# Reading an antibody interface with a DUF2442 domain

The target was a bacterial DUF2442 domain-containing protein: MFLHITAARYIDNYKVEVQFNNGRKGIADLAEVIKGPIFETLTDKNYFLLLKIDPDLETITWPNGIDIAPEYVYFQAFKNDPQLQDQFKTWGYVF

The starting binder was an antibody Fv: VH: QVQLVQSGAEVKKPGASVKVSCKAFGYTFTSYIIHWVRQAPGQGLEWVGWIRTYSGYTNYAQKFQGRVTMTRDTSISTAYMELSRLRSDDTAVYYCARDRLFPSRFNIWGQGTMVTVSS VL: DIQMTQSPSSVSASVGDRVTIACRASEWISSRLNWYQQRPGKAPQLLIYARSKLQSGVPSRFSGSGSGTDFTLTINSLQPEDFATYYCQQFVYLRWTFGGGTKLEIK

Folding the sequences together gives this model.
Amino acid sequence: MFLHITAARYIDNYKVEVQFNNGRKGIADLAEVIKGPIFETLTDKNYFLLLKIDPDLETITWPNGIDIAPEYVYFQAFKNDPQLQDQFKTWGYVF
Amino acid sequence: QVQLVQSGAEVKKPGASVKVSCKAFGYTFTSYIIHWVRQAPGQGLEWVGWIRTYSGYTNYAQKFQGRVTMTRDTSISTAYMELSRLRSDDTAVYYCARDRLFPSRFNIWGQGTMVTVSS
Amino acid sequence: DIQMTQSPSSVSASVGDRVTIACRASEWISSRLNWYQQRPGKAPQLLIYARSKLQSGVPSRFSGSGSGTDFTLTINSLQPEDFATYYCQQFVYLRWTFGGGTKLEIK
């Protein structure tokens, strides 16, 4: 129904392979998200690779408590899927 | 210090519109979401909608679709909620609240703006 | 929209008591639930987010539990400042709904 991240694996740079509860799997490039002031510590790739799934939030987290909405990770993984554009507009990620 | 400061109380007649402001201090306005929540006298909290302050994208509760407009002016770090075609059951305290993207939580609230709709 | 049902609507208790407040969602929301405290004439204040995570500055006598559709706020050893109204709130689908509130009154 609403999205959960069920698995995540560091690839390289700021890319993460993620699996969602809807059965989809993809690679999310998080380079744009980490440019925000809240995410400054994640620009260190040695820190970025410490990502884990929080079992309560069911999304990607880092040791300092930073997390990302599953919907935003899904957007980054599938932003070019023409069947999802209306969903991304509803989430406010695209025009 | 981080805070949200709202405009003063309003008295309106049925059929009019009201526009409430919410000015942010002490943080980067465009890095957070602003929600609007109302509370009728003696009643519970009711979510009205939210605005993404960076893009201006909005999402409204179904009950308010077609009557509410949320905007912002990033140059003065201020969010606005306008409610039109007012009726007596719109009488409430209207709060703005700041939220981070995830996990959602309203950790900073404005002081509230009383809007009274009476003939 | 997801409906949030709180029970009881009010409860009377004494300082030192243990109180539980229930919140039920009309559909599965995982752990995406917050609790707020509101004192008369004041804006609400966040107590617990994401079911069980304590907001900074909130005393440890407050705890949250549950998952899916059934959630509980527990207050151990009530203090005078805890007499207030408590609201649950779900945050799924980018739409937020609050429970009807539970008023906690001194006995």

Numbering runs sequentially along each chain. Antibody residues are labelled VH or VL, and all others belong to the target. Every structure and outcome here was predicted by computer, and none was verified in the laboratory.

In the starting complex, VL loops surrounded Phe2 at the target's N-terminus, while VL Arg51 and VL Lys53 paired with Asp56 and Asp54 on an acidic edge. VH Phe102 lay on a central patch formed by Leu57, Thr59, Ile68, Ala69 and Pro70. VH Tyr32 met Ile38, and CDR-H2 reached the C-terminal stretch around Gly92.

## The acidic edge and the central patch

The first mutant changed VL Lys53 to Arg and gave a predicted gain. The lysine had formed a salt bridge with Asp54 and rested on Leu57, whereas the arginine bridged both Asp54 and Asp67. Its broad guanidinium group probably suited the space between these carboxylates, although contacts also shifted elsewhere. This became the working design.

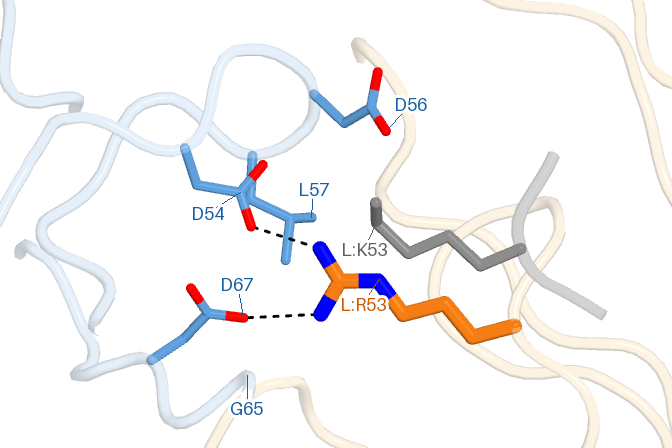
VL Lys53 to Arg, with the old side chain gray, the new one orange, and target residues including Asp54, Leu57 and Asp67 blue. Each close-up shows one of several predicted models, with close polar atoms joined by dashes; only those that persist from model to model count as bonds in the text.

Combining VH Tyr57 to Gln, VH Phe102 to Thr and VL Arg32 to Thr brought a large predicted loss. The model could not place this mutant reliably. VH Tyr57 had lain along the C-terminal stretch, VH Phe102 on the central patch, and VL Arg32 against Phe2 and Pro70, so smaller side chains may have loosened several areas at once.

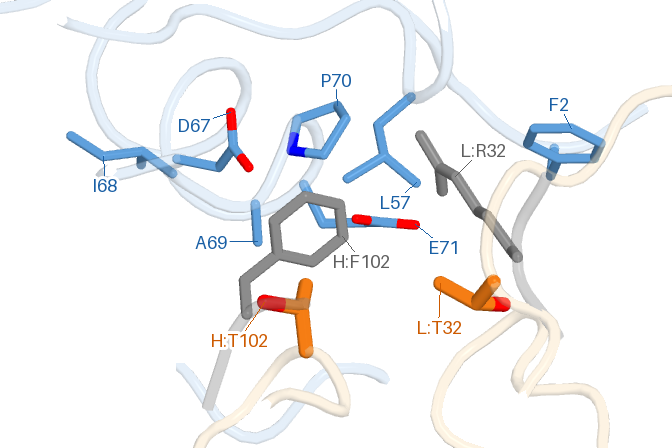
VH Phe102 to Thr and VL Arg32 to Thr, overlaid on the earlier pose near Phe2, Leu57 and Pro70.

## The target's two ends

With VH Ser55 to Val, VH Tyr57 to Asp and VL Leu94 to Ile, the antibody scored far below the working design. Its binding geometry was uncertain. VH Ser55 had touched Phe95, VL Leu94 had met Glu71 and Trp91, and VH Tyr57 had hydrogen-bonded to the backbone of Val94 and Phe95. A short, charged aspartate may have suited those nonpolar residues poorly, but its effect was not isolated.

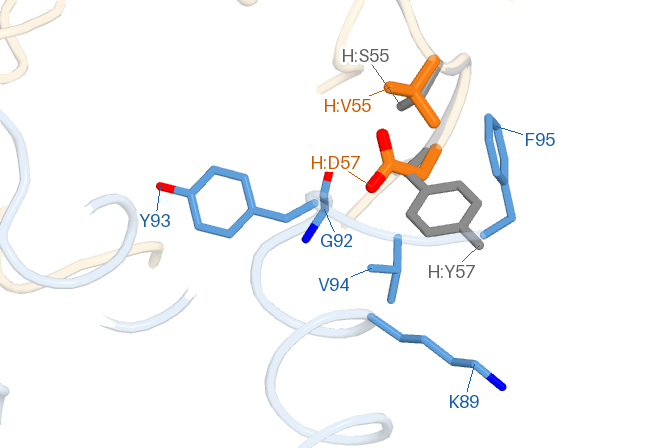
VH Tyr57 to Asp and VH Ser55 to Val, overlaid on the earlier pose near Gly92, Val94 and Phe95.

VL Ile29 to Trp, alone, was predicted to bind far worse. The isoleucine had only grazed Phe2, and no dependable complex emerged, so contacts did not explain the loss. This position usually points inward to support CDR-L1, where an indole may not have fitted.

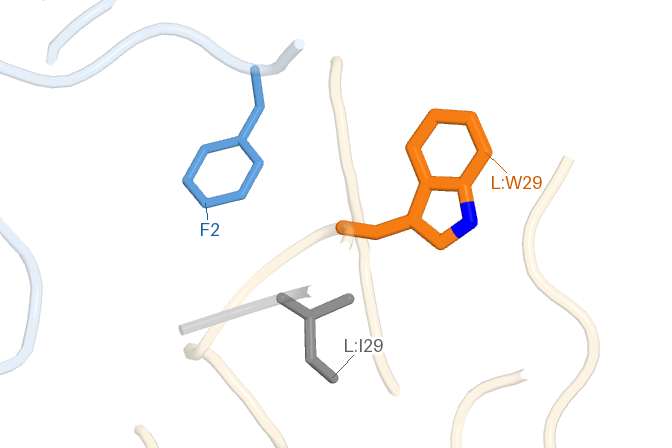
VL Ile29 to Trp, overlaid on the earlier pose beside Phe2.

After VH Arg100 to Val, VL Trp28 to Leu and VL Ser31 to Arg, the modelled interface deteriorated sharply, leaving no trustworthy arrangement. In the working design, VH Arg100 had brushed Ile38, VL Trp28 had covered Phe2 and His4, and VL Ser31 had sat against Asp56. An arginine beside aspartate can be attractive, but here it may have lacked room, or the other mutations may have dominated.

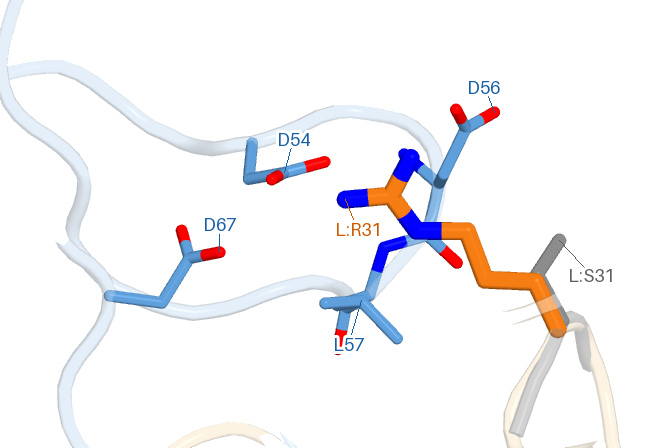
VL Ser31 to Arg, overlaid on the earlier pose near Asp54, Asp56 and Asp67.

## The VH loops and their VL neighbours

VH Tyr32 to Val, VH Arg52 to Ser and VL Phe91 to Leu together produced a large predicted loss. VH Arg52 had hydrogen-bonded to the backbone of Trp91 and Gly92, probably beyond a serine's reach. VH Tyr32 had rested on Ile38, while VL Phe91 had scarcely met Leu57. The mutant's own contacts were unresolved.

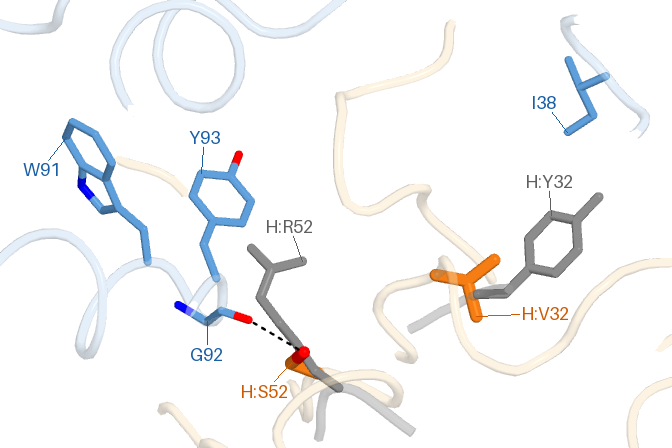
VH Arg52 to Ser and VH Tyr32 to Val, with Ile38, Trp91, Gly92 and Tyr93.

A mutant carrying VH Trp50 to Asn, VH Tyr57 to Val and VH Phe102 to Met scored far below the working design and could not be positioned with confidence. It removed aromatic rings from beside Gly92 and from the central patch. Methionine is hydrophobic but lacks a rigid, flat face, which was one possible contribution.

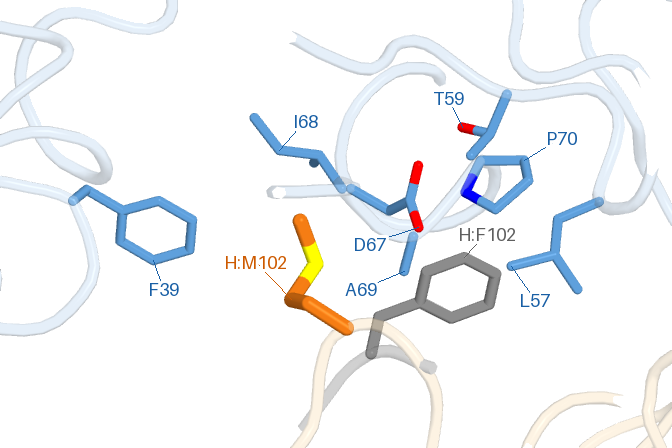
VH Phe102 to Met, overlaid on the earlier pose near Leu57, Ile68 and Pro70.

VH Tyr32 to Phe, VL Arg53 to Asn and VL Val92 to Gly gave an antibody predicted to bind far worse, with no settled orientation. A short, neutral asparagine could not reproduce the salt bridges to Asp54 and Asp67, and glycine offered no side chain to Phe2. Either could have mattered, as could the hydroxyl removed near Ile38.

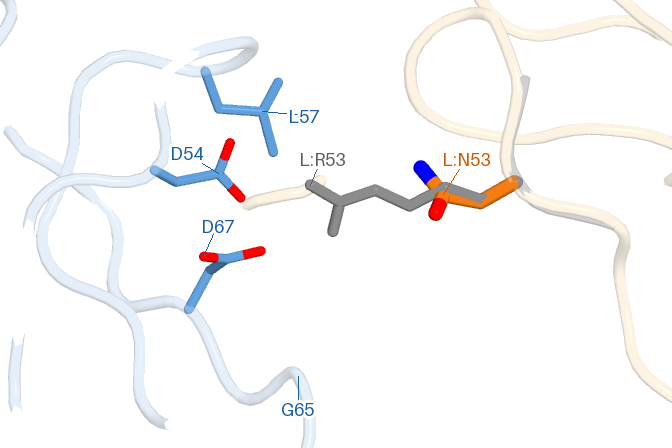
VL Arg53 to Asn, overlaid on the earlier pose near Asp54 and Asp67.

With VH Arg100 to Asp, VL Arg32 to His and VL Tyr93 to Gly, the modelled interface deteriorated severely, and new contacts could not be assigned. VL Arg32 and VL Tyr93 had both lain against Phe2, so its enclosure plausibly suffered. The VH mutation also introduced negative charge facing an already acidic site.

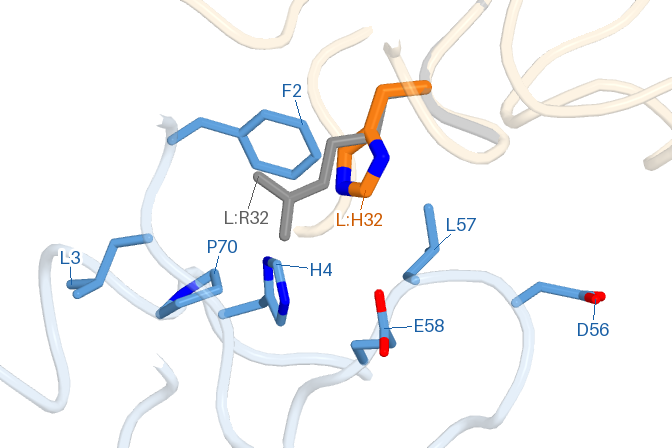
VL Arg32 to His, overlaid on the earlier pose near Phe2, Leu57 and Pro70.

VH Ser55 to Phe, VH Tyr57 to Leu and VH Phe102 to Tyr caused a large predicted loss. VH Phe55 only skimmed Phe95, and VH Leu57 kept some packing but lacked the tyrosine's hydrogen bonds to the target backbone. VH Tyr102 stayed on the central patch but lost target Leu57. The cost may have been shared among them.

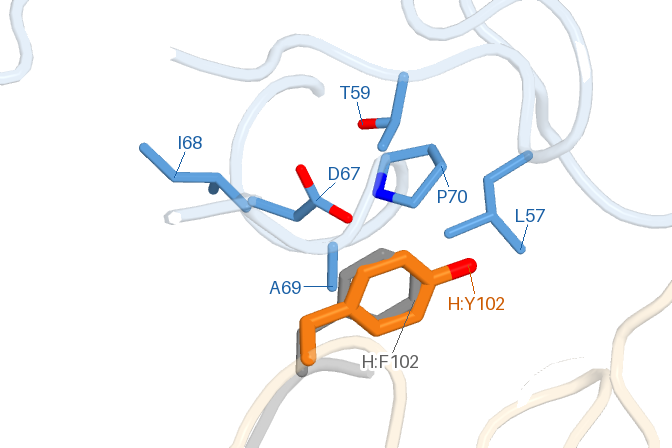
VH Phe102 to Tyr, with Leu57, Thr59, Asp67 and Pro70.

## Around Phe2 and Gly92

The single mutation VL Arg32 to Trp scored far below the working design. The arginine had contacted Phe2 and Pro70 and hydrogen-bonded to the Leu57 backbone, while the mutant had no reliable placement. This suggested a need for a long, flexible, positive side chain, consistent with the mutants that carried threonine or histidine here.

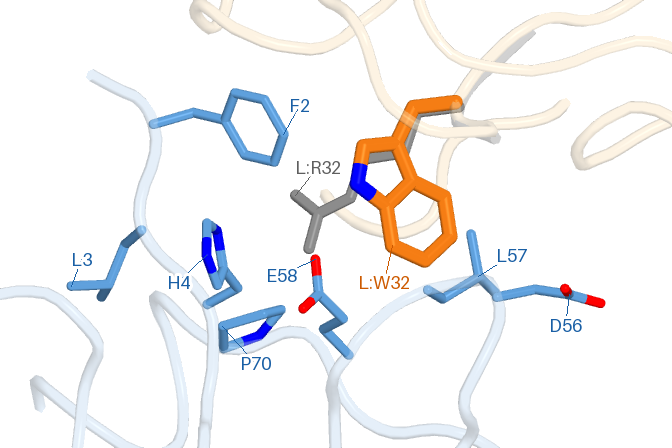
VL Arg32 to Trp, overlaid on the earlier pose near Phe2, Leu57 and Pro70.

The mutant with VH Tyr57 to His, VH Asn59 to Ser and VL Trp28 to Tyr was predicted to bind better and became the working design. VH His57 stayed against Gly92 and Phe95 but hydrogen-bonded to the backbone of Lys89 instead of Val94 and Phe95. VH Ser59 lacked the asparagine's bond to Thr90, and VL Tyr28 kept Phe2 while exchanging His4 for Met1. Retaining rings at both ends may have helped, but no single mutation could be credited.

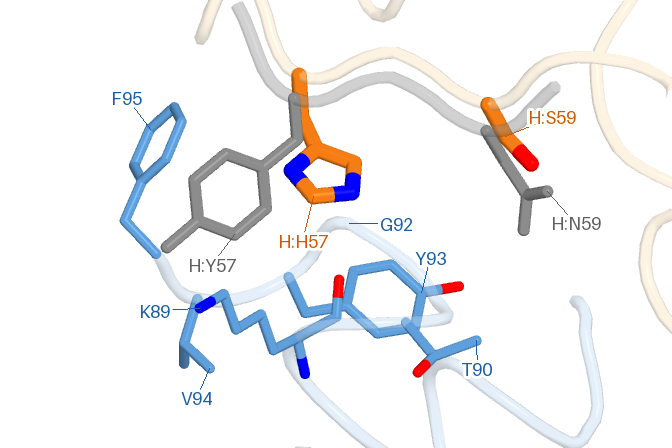
VH Tyr57 to His and VH Asn59 to Ser, with Lys89, Thr90, Gly92 and Phe95.

VH Leu101 to Gly, VL Tyr28 back to Trp and VL Ser52 to Lys yielded a predicted gain, and all were carried forward. VH Gly101 gave up a faint contact with Ile38, VL Trp28 kept Met1 and Phe2, and VL Lys52 just reached Asp56. These small changes did not clearly explain the result. Added positive charge may have helped, as might a new hydrogen bond from VL Ser31 to Asp56.

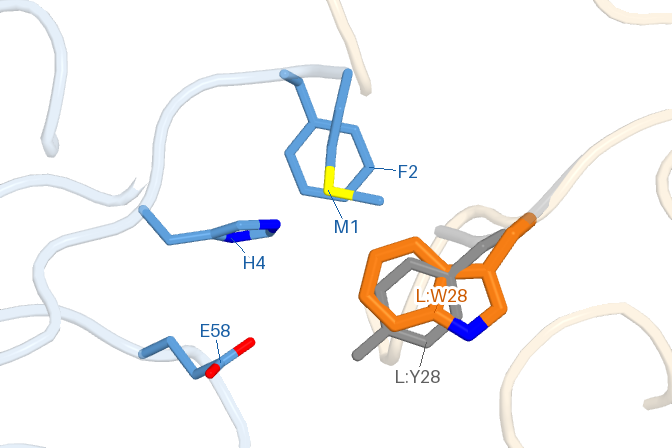
VL Tyr28 to Trp, with Met1, Phe2, His4 and Glu58.

## The central patch and the N-terminus

VH Phe102 to Tyr, VL Trp28 to Ser and VL Tyr93 to Gly led to a large predicted loss. VH Tyr102 lost Leu57, VL Ser28 hardly reached Phe2, and VL Gly93 left Met1 and Phe2, its backbone bonding to Glu71 instead. New hydrogen bonds apparently did not compensate for the missing aromatic packing.

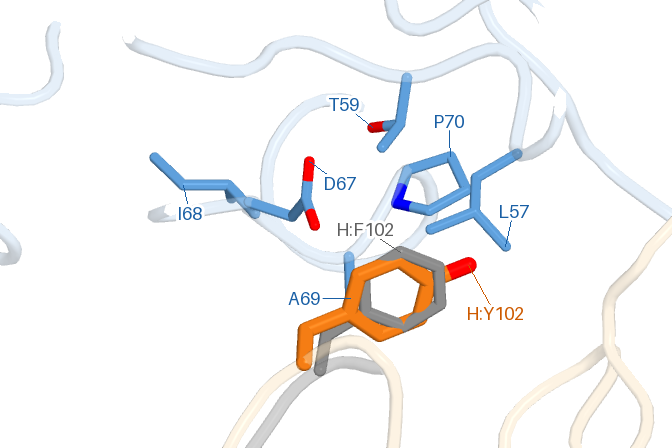
VH Phe102 to Tyr, beside Leu57, Ile68, Ala69 and Pro70.

On its own, VH Phe102 to Tyr was predicted to bind worse. The ring contacted the same target residues, although VL Ser31 lost a hydrogen bond to Asp56 and VL Ala50 lost Leu57. Burying a hydroxyl on this mostly nonpolar patch may have been costly. The milder loss implied that the VL mutations had contributed in the preceding mutant.

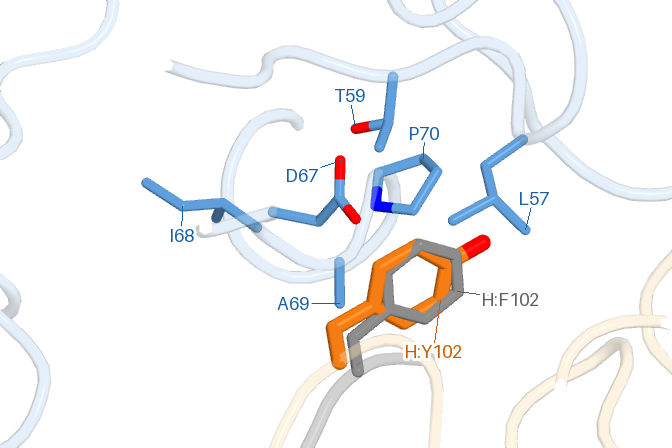
VH Phe102 to Tyr, among Leu57, Thr59, Asp67 and Ile68.

With VH His57 to Tyr, VL Trp28 to Ser and VL Tyr93 to Asn, the antibody scored below the working design. VH Tyr57 spread from Gly92 to Phe95, where the histidine had by then contacted only Gly92. However, VL Ser28 made little contact with Phe2, and VL Asn93 touched it without the former bonds to the Met1 and Phe2 backbone. Losses at the N-terminus seemed the likelier cause.

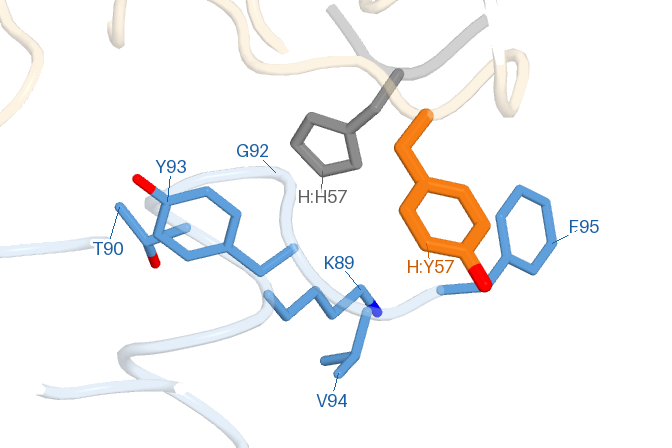
VH His57 to Tyr, with Gly92, Tyr93, Val94 and Phe95.

## The whole interface

The best design carried VH Tyr57 to His, VH Asn59 to Ser, VH Leu101 to Gly, VL Ser52 to Lys and VL Lys53 to Arg. It scored far above the start, and its interface was modelled with confidence.

Its sequence was: VH: QVQLVQSGAEVKKPGASVKVSCKAFGYTFTSYIIHWVRQAPGQGLEWVGWIRTYSGHTSYAQKFQGRVTMTRDTSISTAYMELSRLRSDDTAVYYCARDRGFPSRFNIWGQGTMVTVSS VL: DIQMTQSPSSVSASVGDRVTIACRASEWISSRLNWYQQRPGKAPQLLIYARKRLQSGVPSRFSGSGSGTDFTLTINSLQPEDFATYYCQQFVYLRWTFGGGTKLEIK

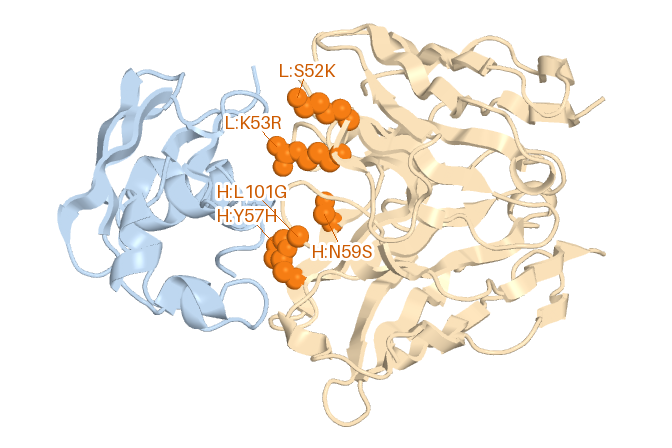
The final complex, with the target pale blue, the antibody pale orange, and side chains differing from the start as orange spheres.

The predictions favored phenylalanine at VH 102 on the central patch, arginine at VL 53 between Asp54 and Asp67, and arginine at VL 32 beside Phe2. Single mutations supported each choice. Less directly, combined mutations pointed to aromatic side chains at VL 28 and VL 93 around Met1 and Phe2, with arginine at VH 52 and a polar ring such as histidine at VH 57 near Gly92.

The predictions disfavored an added hydroxyl at VH 102 and tryptophan at VL 29 or VL 32. They also went against combinations that stripped the rings from around Phe2 or brought negative charge toward this acidic site.